User: The target is an aspartyl/asparaginyl beta-hydroxylase domain-containing protein from bacteria.

Target sequence: IRDNAPNLMFSRLRPQTHIPPHHGMTNTRLVVHLPLIVPEGCWFRVGNDTRPWIEGQAWVFDDSILHEAMNPTAQDRVILMWDVWNP

Starting antibody Fv, each chain numbered sequentially: VH: QVQLKESGPGLVAPSQSLSITCTVSGFSHKYYSDNWVRQPPGKGLEWLGMIKYNDKTHYNSALKSRLSISKDNSKSQVFLKMNSLHTDDTARYYCARDLFGKWSYWGQGTTLTVSS VL: DIQMTQSPASLSASVGETVTITCRASGNIGIRLAWYQQKQGKSPQLLVYYAKYLADGVPSRFSGSGSGTQYSLKINSLQPEDFGSYYCQHTYSYPYTFGGGTKLEIK

The two are predicted to dock like this:
């Protein structure tokens, strides 16, 4: 697992913060989000799929697909995140 | 396109029970909540309660002893039940689909008259 | 429970004028505030969510602002189709509550 998660980091989305729609370069990387602290109301969209982060439930997405995040709450949203090689 | 439609009895006697069905058609996101709102004639909007994607419910505190909200996902239906009706319950009843605080989809509403 | 105090209750204005409707929350609701327009006999329609974002199809003459406990809806260059009732709503905590409404009438 150590070889497949070289850039493990905490990602904090501050209160009332919107990350506008964007995408990475077309590449072979997948991004993993493992939610740690998620105030109710935060959401993440990949393409046409919008979901809440659910604490303790990891999800994986292709960084080259348009994605967007929102924390409309008064508290920080905190996730662990890293990328893995997309075969 | 997403559409919501309320259906209910129209006219009900006092002390009886109300049952309204909201039928949802079209595609929607998975993580939505469905809300019930009423509007007495000539008055403002009153939130009644909601049911979340995870089946948790929340109710208007003044009405919660008389309200029950449930759903049947296989039929794309949400149900509002209200017991012990009063004439003050006369109103237009709406369902609205809520995606993270964004209530983009409302039904046209159905009118309930509570009268002898 | 968080109460929403909306003002004015009614407002008369001419086509072309700029109007502002305000909403005050009894506690901090952050940006979890929406504005709705309701024409007589119709369902409410979302105008603004998260205090400032316009819903799809809403003309740019509408704008929302505010945070914390003070919020405003501004309508620039009022058009005939803008007359009707307006409501603010918070979705910060349960129960959700609406403001008392503002009737916007043509002068």
């Amino acid at each position: 697992i150590r070889d497949n998660a070289p850039n493990l980091m905490f990602s904090r989305l501050r209160p009332q913060t919107h990350i506008p729609p964007h995408h990475g370069m077309t590449n072979t990387r997948l991004v993993v989000h493992l939610p740690l602290i998620v105030p109710e109301g935060c959401w993440f969209r990949v393409g046409n799929d919008t979901r809440p982060w659910i604490e303790g439930q990891a999800w994986v997405f292709d960084d080259s697909i348009l994605h967007e995040a929102m924390n409309p709450t008064a508290q920080d949203r905190v996730i662990l995140m890293w990328d893995v090689w997309n075969p | 396109q997403v559409q919501l439609k309320e259906s209910g009895p129209g006219l009900v006697a006092p002390s009886q029970s109300l049952s309204i069905t909201c039928t949802v058609s079209g595609f929607s996101h998975k993580y939505y909540s469905d809300n019930w709102v009423r509007q007495p004639p000539g008055k403002g909007l009153e939130w009644l309660g909601m049911i979340k994607y995870n089946d948790k419910t929340h109710y208007n505190s003044a009405l919660k002893s008389r309200l029950s909200i449930s759903k049947d996902n296989s039929k794309s239906q949400v149900f509002l039940k209200m017991n012990s009706l009063h004439t003050d319950d006369t109103a237009r009843y709406y369902c609205a689909r809520d995606l993270f605080g964004k209530w983009s989809y409302w039904g046209q509403g159905t009118t309930l008259t509570v009268s002898s | 429970d968080i109460q929403m105090t909306q003002s004015p209750a009614s407002l008369s204005a001419s086509v072309g004028e700029t109007v502002t409707i305000t909403c005050r929350a009894s506690g901090n609701i952050g940006i979890r505030l929406a504005w709705y327009q309701q024409k007589q006999g119709k369902s409410p329609q979302l105008l603004v969510y998260y205090a400032k974002y316009l819903a799809d199809g809403v003309p740019s003459r509408f704008s929302g602002s505010g945070s914390g406990t003070q919020y405003s809806l501004k309508i620039n260059s009022l058009q005939p189709e803008d007359f009707g009732s307006y409501y603010c709503q918070h979705t910060y905590s349960y129960p959700y509550t609406f403001g008392g409404g503002t009737k916007l009438e043509i002068k």

Expert: All structures and effects described here are computed predictions, with no binding measurements behind them.

User: In the first step, what do VH Y31G and VL G30T do to binding?

Expert: They weaken predicted binding, so the starting design remains the reference. VH Y31, in CDR-H1, rests against target R51 and P52, while VL G30, in CDR-L1, only grazes target Q16. The variant has no reliable pose. Glycine removes a broad packing surface, but either mutation could be responsible.

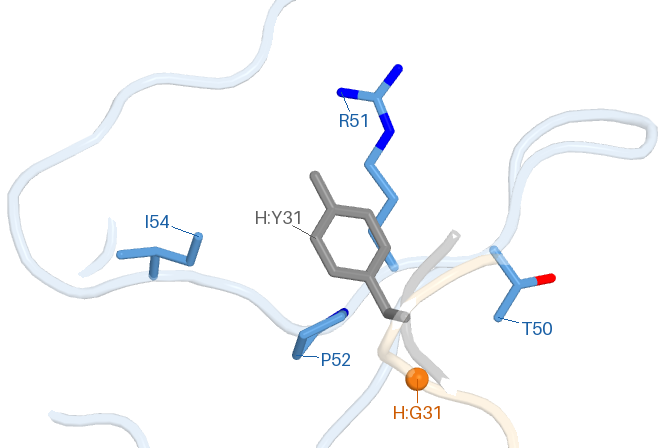
VH Y31G near target T50, R51, P52 and I54, with the old side chain gray, the new one orange and target residues blue. Only one of the repeated predictions is pictured each time, with dashes for its possible hydrogen bonds; the text follows the consensus of the predictions, so the two can differ.

User: Is binding preserved with VH Y31H and VH Y53K?

Expert: No, predicted binding is reduced. Histidine offers target R51 and P52 a smaller, more polar ring, and lysine adds charge where VH Y53, in CDR-H2, brushes target P52 and I54. The pose becomes uncertain, and the two effects cannot be separated.

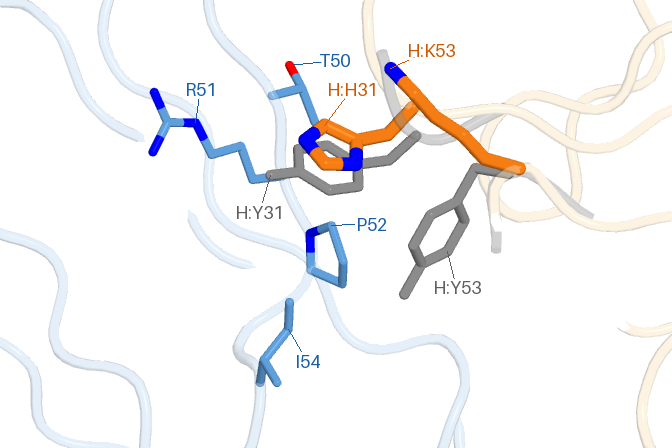
VH Y31H and Y53K with target T50, R51, P52 and I54.

User: Should VL Y53W be avoided?

Expert: No, it greatly boosts predicted binding and becomes the reference. This CDR-L2 tyrosine lies against target M70, whereas tryptophan also reaches Q16 and P72, suggesting that the patch suits a larger ring.

The pose shifts too. VL I31 moves from target P72 to T73 and A74, VL R32 trades P72 packing for a hydrogen bond to the target's E40 backbone, and VL Y50 loses its hydrogen bond to target W43.

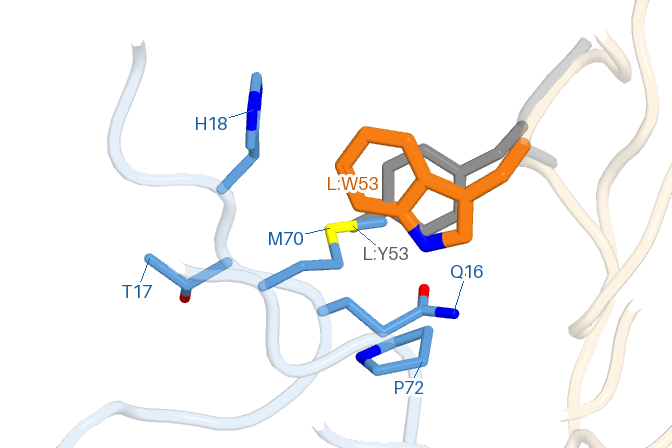
VL Y53W with target Q16, H18, M70 and P72.

User: In what direction, if any, would VL G30F and VL W53N move binding?

Expert: Downward, according to the prediction. VL F30 gains packing against target Q16 and A74, but N53 makes no lasting contact. As the pose shifts, VL Y50 regains target W43, while VL R32 loses its bond to target E40. Plausibly, the added phenylalanine cannot make up for the missing tryptophan.

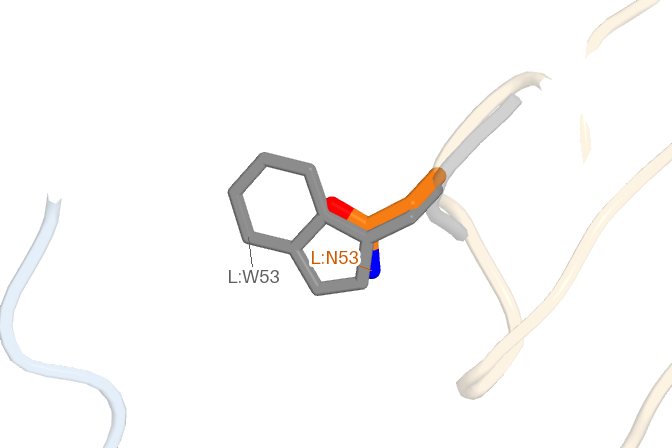
Close-up of VL W53N.

User: Does the VH Y31M variant hold the target more tightly?

Expert: Seemingly not; its predicted grip loosens sharply, and no dependable pose emerges. This lone mutation shows that the position matters. A flexible methionine probably cannot replace a flat ring against target R51 and P52.

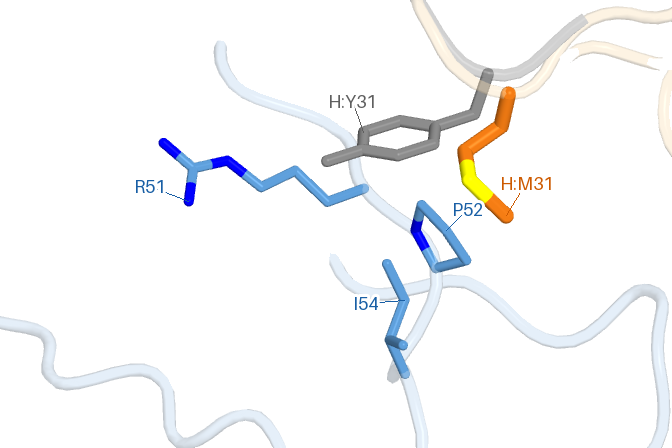
VH Y31M with target R51, P52 and I54.

User: Does binding get worse or better with VL G30Y and VL W53F?

Expert: Much worse, the prediction says, and the binder's placement is uncertain. Tyrosine adds bulk where VL G30 skims target A74, and phenylalanine shrinks the ring covering target Q16, M70 and P72. Either could hurt.

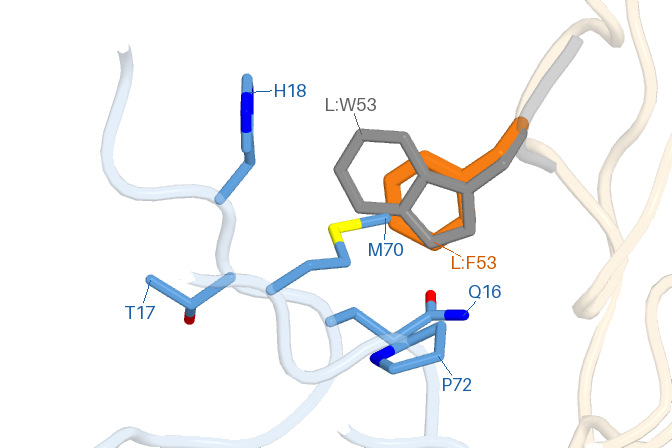
VL W53F with target Q16, H18, M70 and P72.

User: What do VH Y32F and VL W53N do to binding?

Expert: They greatly weaken predicted binding, leaving no trustworthy pose. VH Y32, in CDR-H1, has no stable target contact to lose. Suspicion therefore falls on replacing VL W53 with a small polar side chain beside target M70 and P72, though that mutation is not isolated.

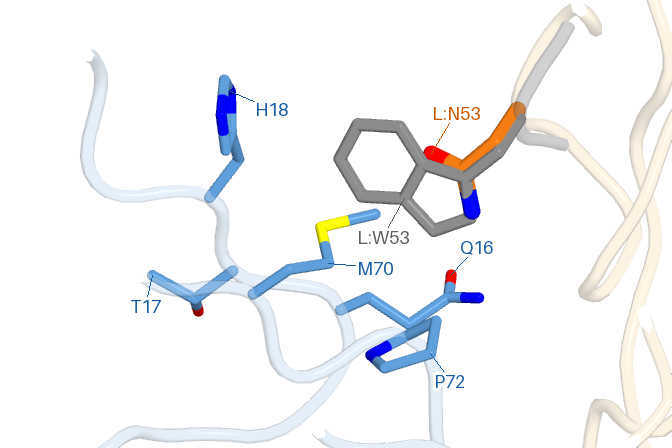
VL W53N with target Q16, M70 and P72.

User: Is binding preserved with VH H29Y and VH Y31L?

Expert: No, predicted binding falls steeply, and the pose is unresolved. VH H29 only brushes target T50, while Y31 packs against target R51 and P52. Leucine, like methionine, may be a poor substitute for that ring, although the larger residue at VH 29 could contribute.

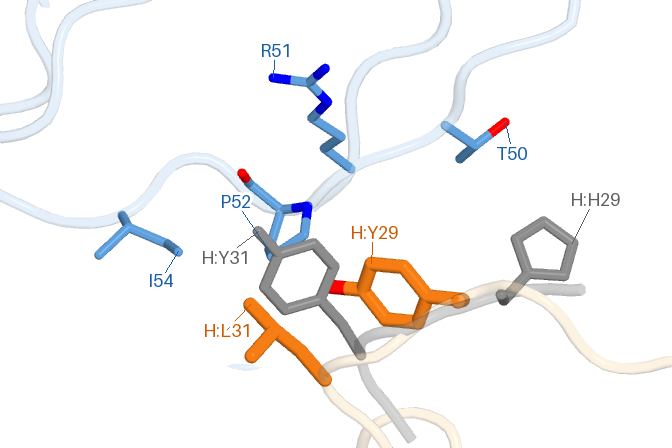
VH H29Y and Y31L with target T50, R51 and P52.

User: Should VL R32L and VL Y50R be avoided?

Expert: As a pair, yes: predicted binding drops heavily, with no convincing pose. In the reference, both residues hydrogen-bond to the target's E40 backbone. VL Y50 also bonds to target Q16 through backbone and rests on P72 and T73. Leucine's side chain cannot hydrogen-bond and arginine lacks the ring, so both losses may matter.

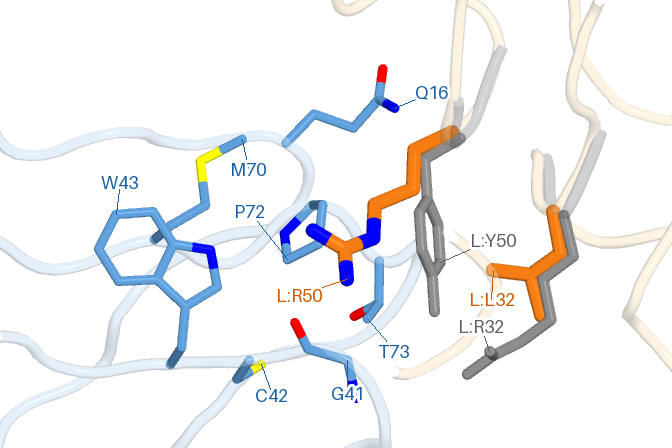
VL R32L and Y50R with target Q16, W43, P72 and T73.

User: In what direction would VL R32Y alone move binding?

Expert: Downward, as modelled. This CDR-L1 position gives up the target's E40 backbone to pack against P72 and T73 and hydrogen-bond to their backbone. In the shifted pose, VL I31 leaves target T73 and A74 for P72, and VL Y50 swaps its bond with target Q16 for one with W43. These contacts do not clearly explain the decline, though losing positive charge near E40 may count.

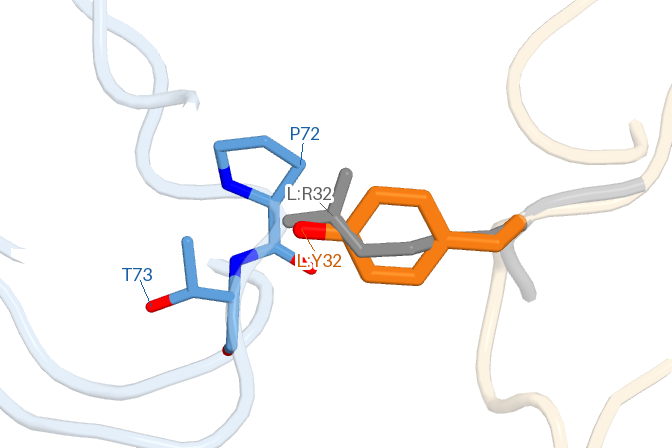
VL R32Y with target P72 and T73.

User: Does the variant with VH G101N and VL Y94R hold on more tightly?

Expert: Seemingly yes; predicted binding improves, and it becomes the reference. VL Y94, in CDR-L3, hydrogen-bonds to target E40 in the starting design but has since lost steady contact. Arginine forms a salt bridge with that carboxylate. The pose adjusts, bringing VL I31 onto target P72 and VL R32 onto P72 and T73.

VH 101, in CDR-H3, has no persistent contact before or after. The salt bridge is thus the likelier explanation, but the gain belongs to the pair.

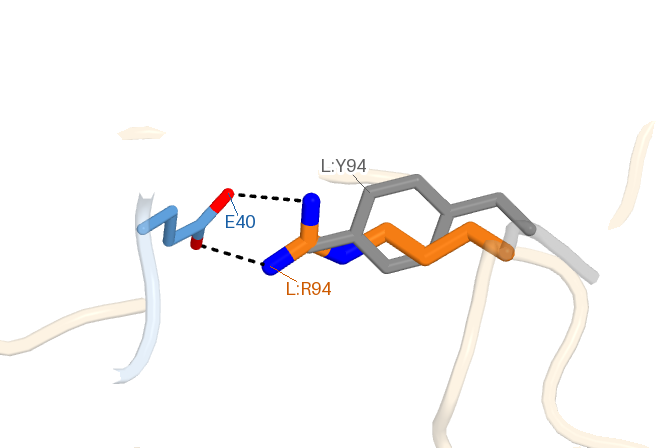
VL Y94R with target E40.

User: Does binding get worse or better with VH Y32F and VL I29V?

Expert: Better, by the prediction, and both carry forward into the new reference. Neither position steadily touches the target before or after, so contacts do not explain the gain. Trimming a hydroxyl and a methyl group might subtly reshape CDR-H1 and CDR-L1.

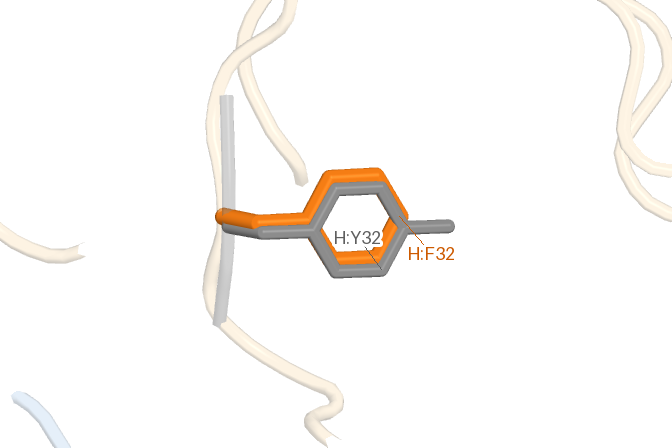
Close-up of VH Y32F.

User: What does VL I31L do to binding?

Expert: It weakens predicted binding severely. Isoleucine sits against target Q16 and P72; leucine keeps Q16 but exchanges P72 for A74. The pose moves, VL R32 leaves target P72 and T73, and VL Y50 loses its bond to target W43 while gaining others. The two side chains are equal in size, so the position of the branch appears to matter.

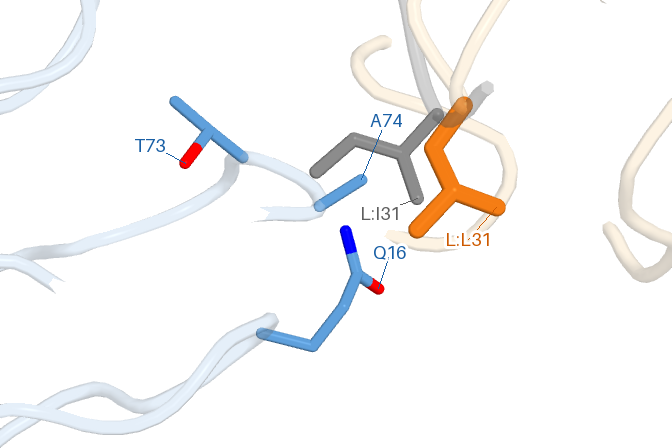
VL I31L with target Q16, T73 and A74.

User: Is binding preserved with VH F100S and VL G30Q?

Expert: No, predicted binding is greatly reduced. VH F100, in CDR-H3, nestles among target G41, W43, T50, R51 and P52, and serine retains only G41. VL Q30 makes no lasting contact where glycine grazed target Q16. The shifted pose adds CDR-H1 contacts but breaks the salt bridge between VH K52 and target E40. The missing ring is the probable cause, though both mutations may contribute.

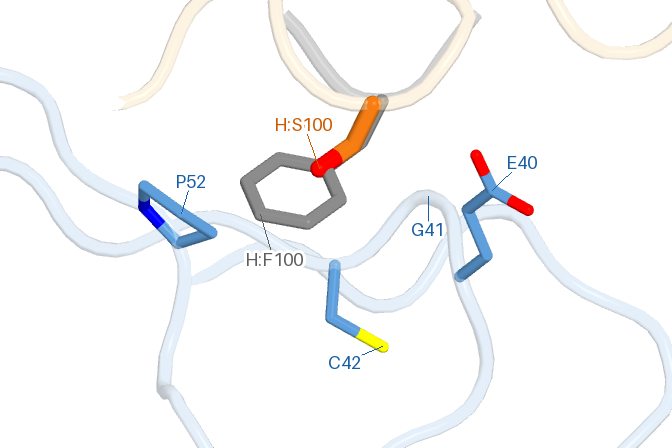
VH F100S with target E40, G41, C42 and P52.

User: Should VL Y50D be avoided?

Expert: Yes, predicted binding drops sharply. This CDR-L2 tyrosine hydrogen-bonds to target W43 and packs against M70 and P72, while aspartate holds none of them. VL I31 also loses target Q16 and P72, and VL R32 loses T73. A short, charged side chain seems ill suited to this largely nonpolar patch.

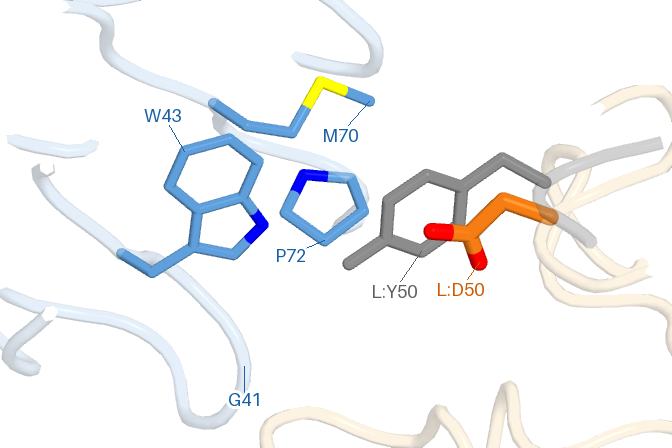
VL Y50D with target G41, W43, M70 and P72.

User: Which design is best overall, and what does this target want?

Expert: The best carries VH Y32F and G101N with VL I29V, Y53W and Y94R. Its predicted binding is far better than the starting design's, and its interface is modelled with confidence.

Final sequence: VH: QVQLKESGPGLVAPSQSLSITCTVSGFSHKYFSDNWVRQPPGKGLEWLGMIKYNDKTHYNSALKSRLSISKDNSKSQVFLKMNSLHTDDTARYYCARDLFNKWSYWGQGTTLTVSS VL: DIQMTQSPASLSASVGETVTITCRASGNVGIRLAWYQQKQGKSPQLLVYYAKWLADGVPSRFSGSGSGTQYSLKINSLQPEDFGSYYCQHTYSRPYTFGGGTKLEIK

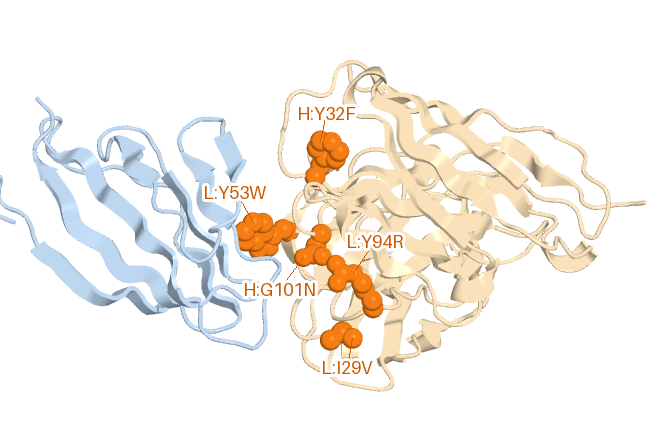
The final complex, with the target pale blue, the binder pale orange and side chains that differ from the start as orange spheres.

The predictions favor aromatic rings on two target patches. On one, VH Y31 covers R51 and P52, and VH F100 spans G41, W43 and T50 through P52. On the other, VL W53 ends up against H18 and M70, while VL Y50 packs on M70 and P72 and hydrogen-bonds to W43.

They also favor branched VL I31 against target Q16 and P72, and VL R32 along P72 and T73. Target E40 appears to suit positive partners, supplied by VL R94 and the never-mutated VH K52.

They disfavor shrinking the contacting rings or replacing them with aliphatic or polar side chains, as well as leucine at VL 31 and tyrosine at VL 32. Every variant that replaces VL G30 also fares worse, though always alongside another mutation.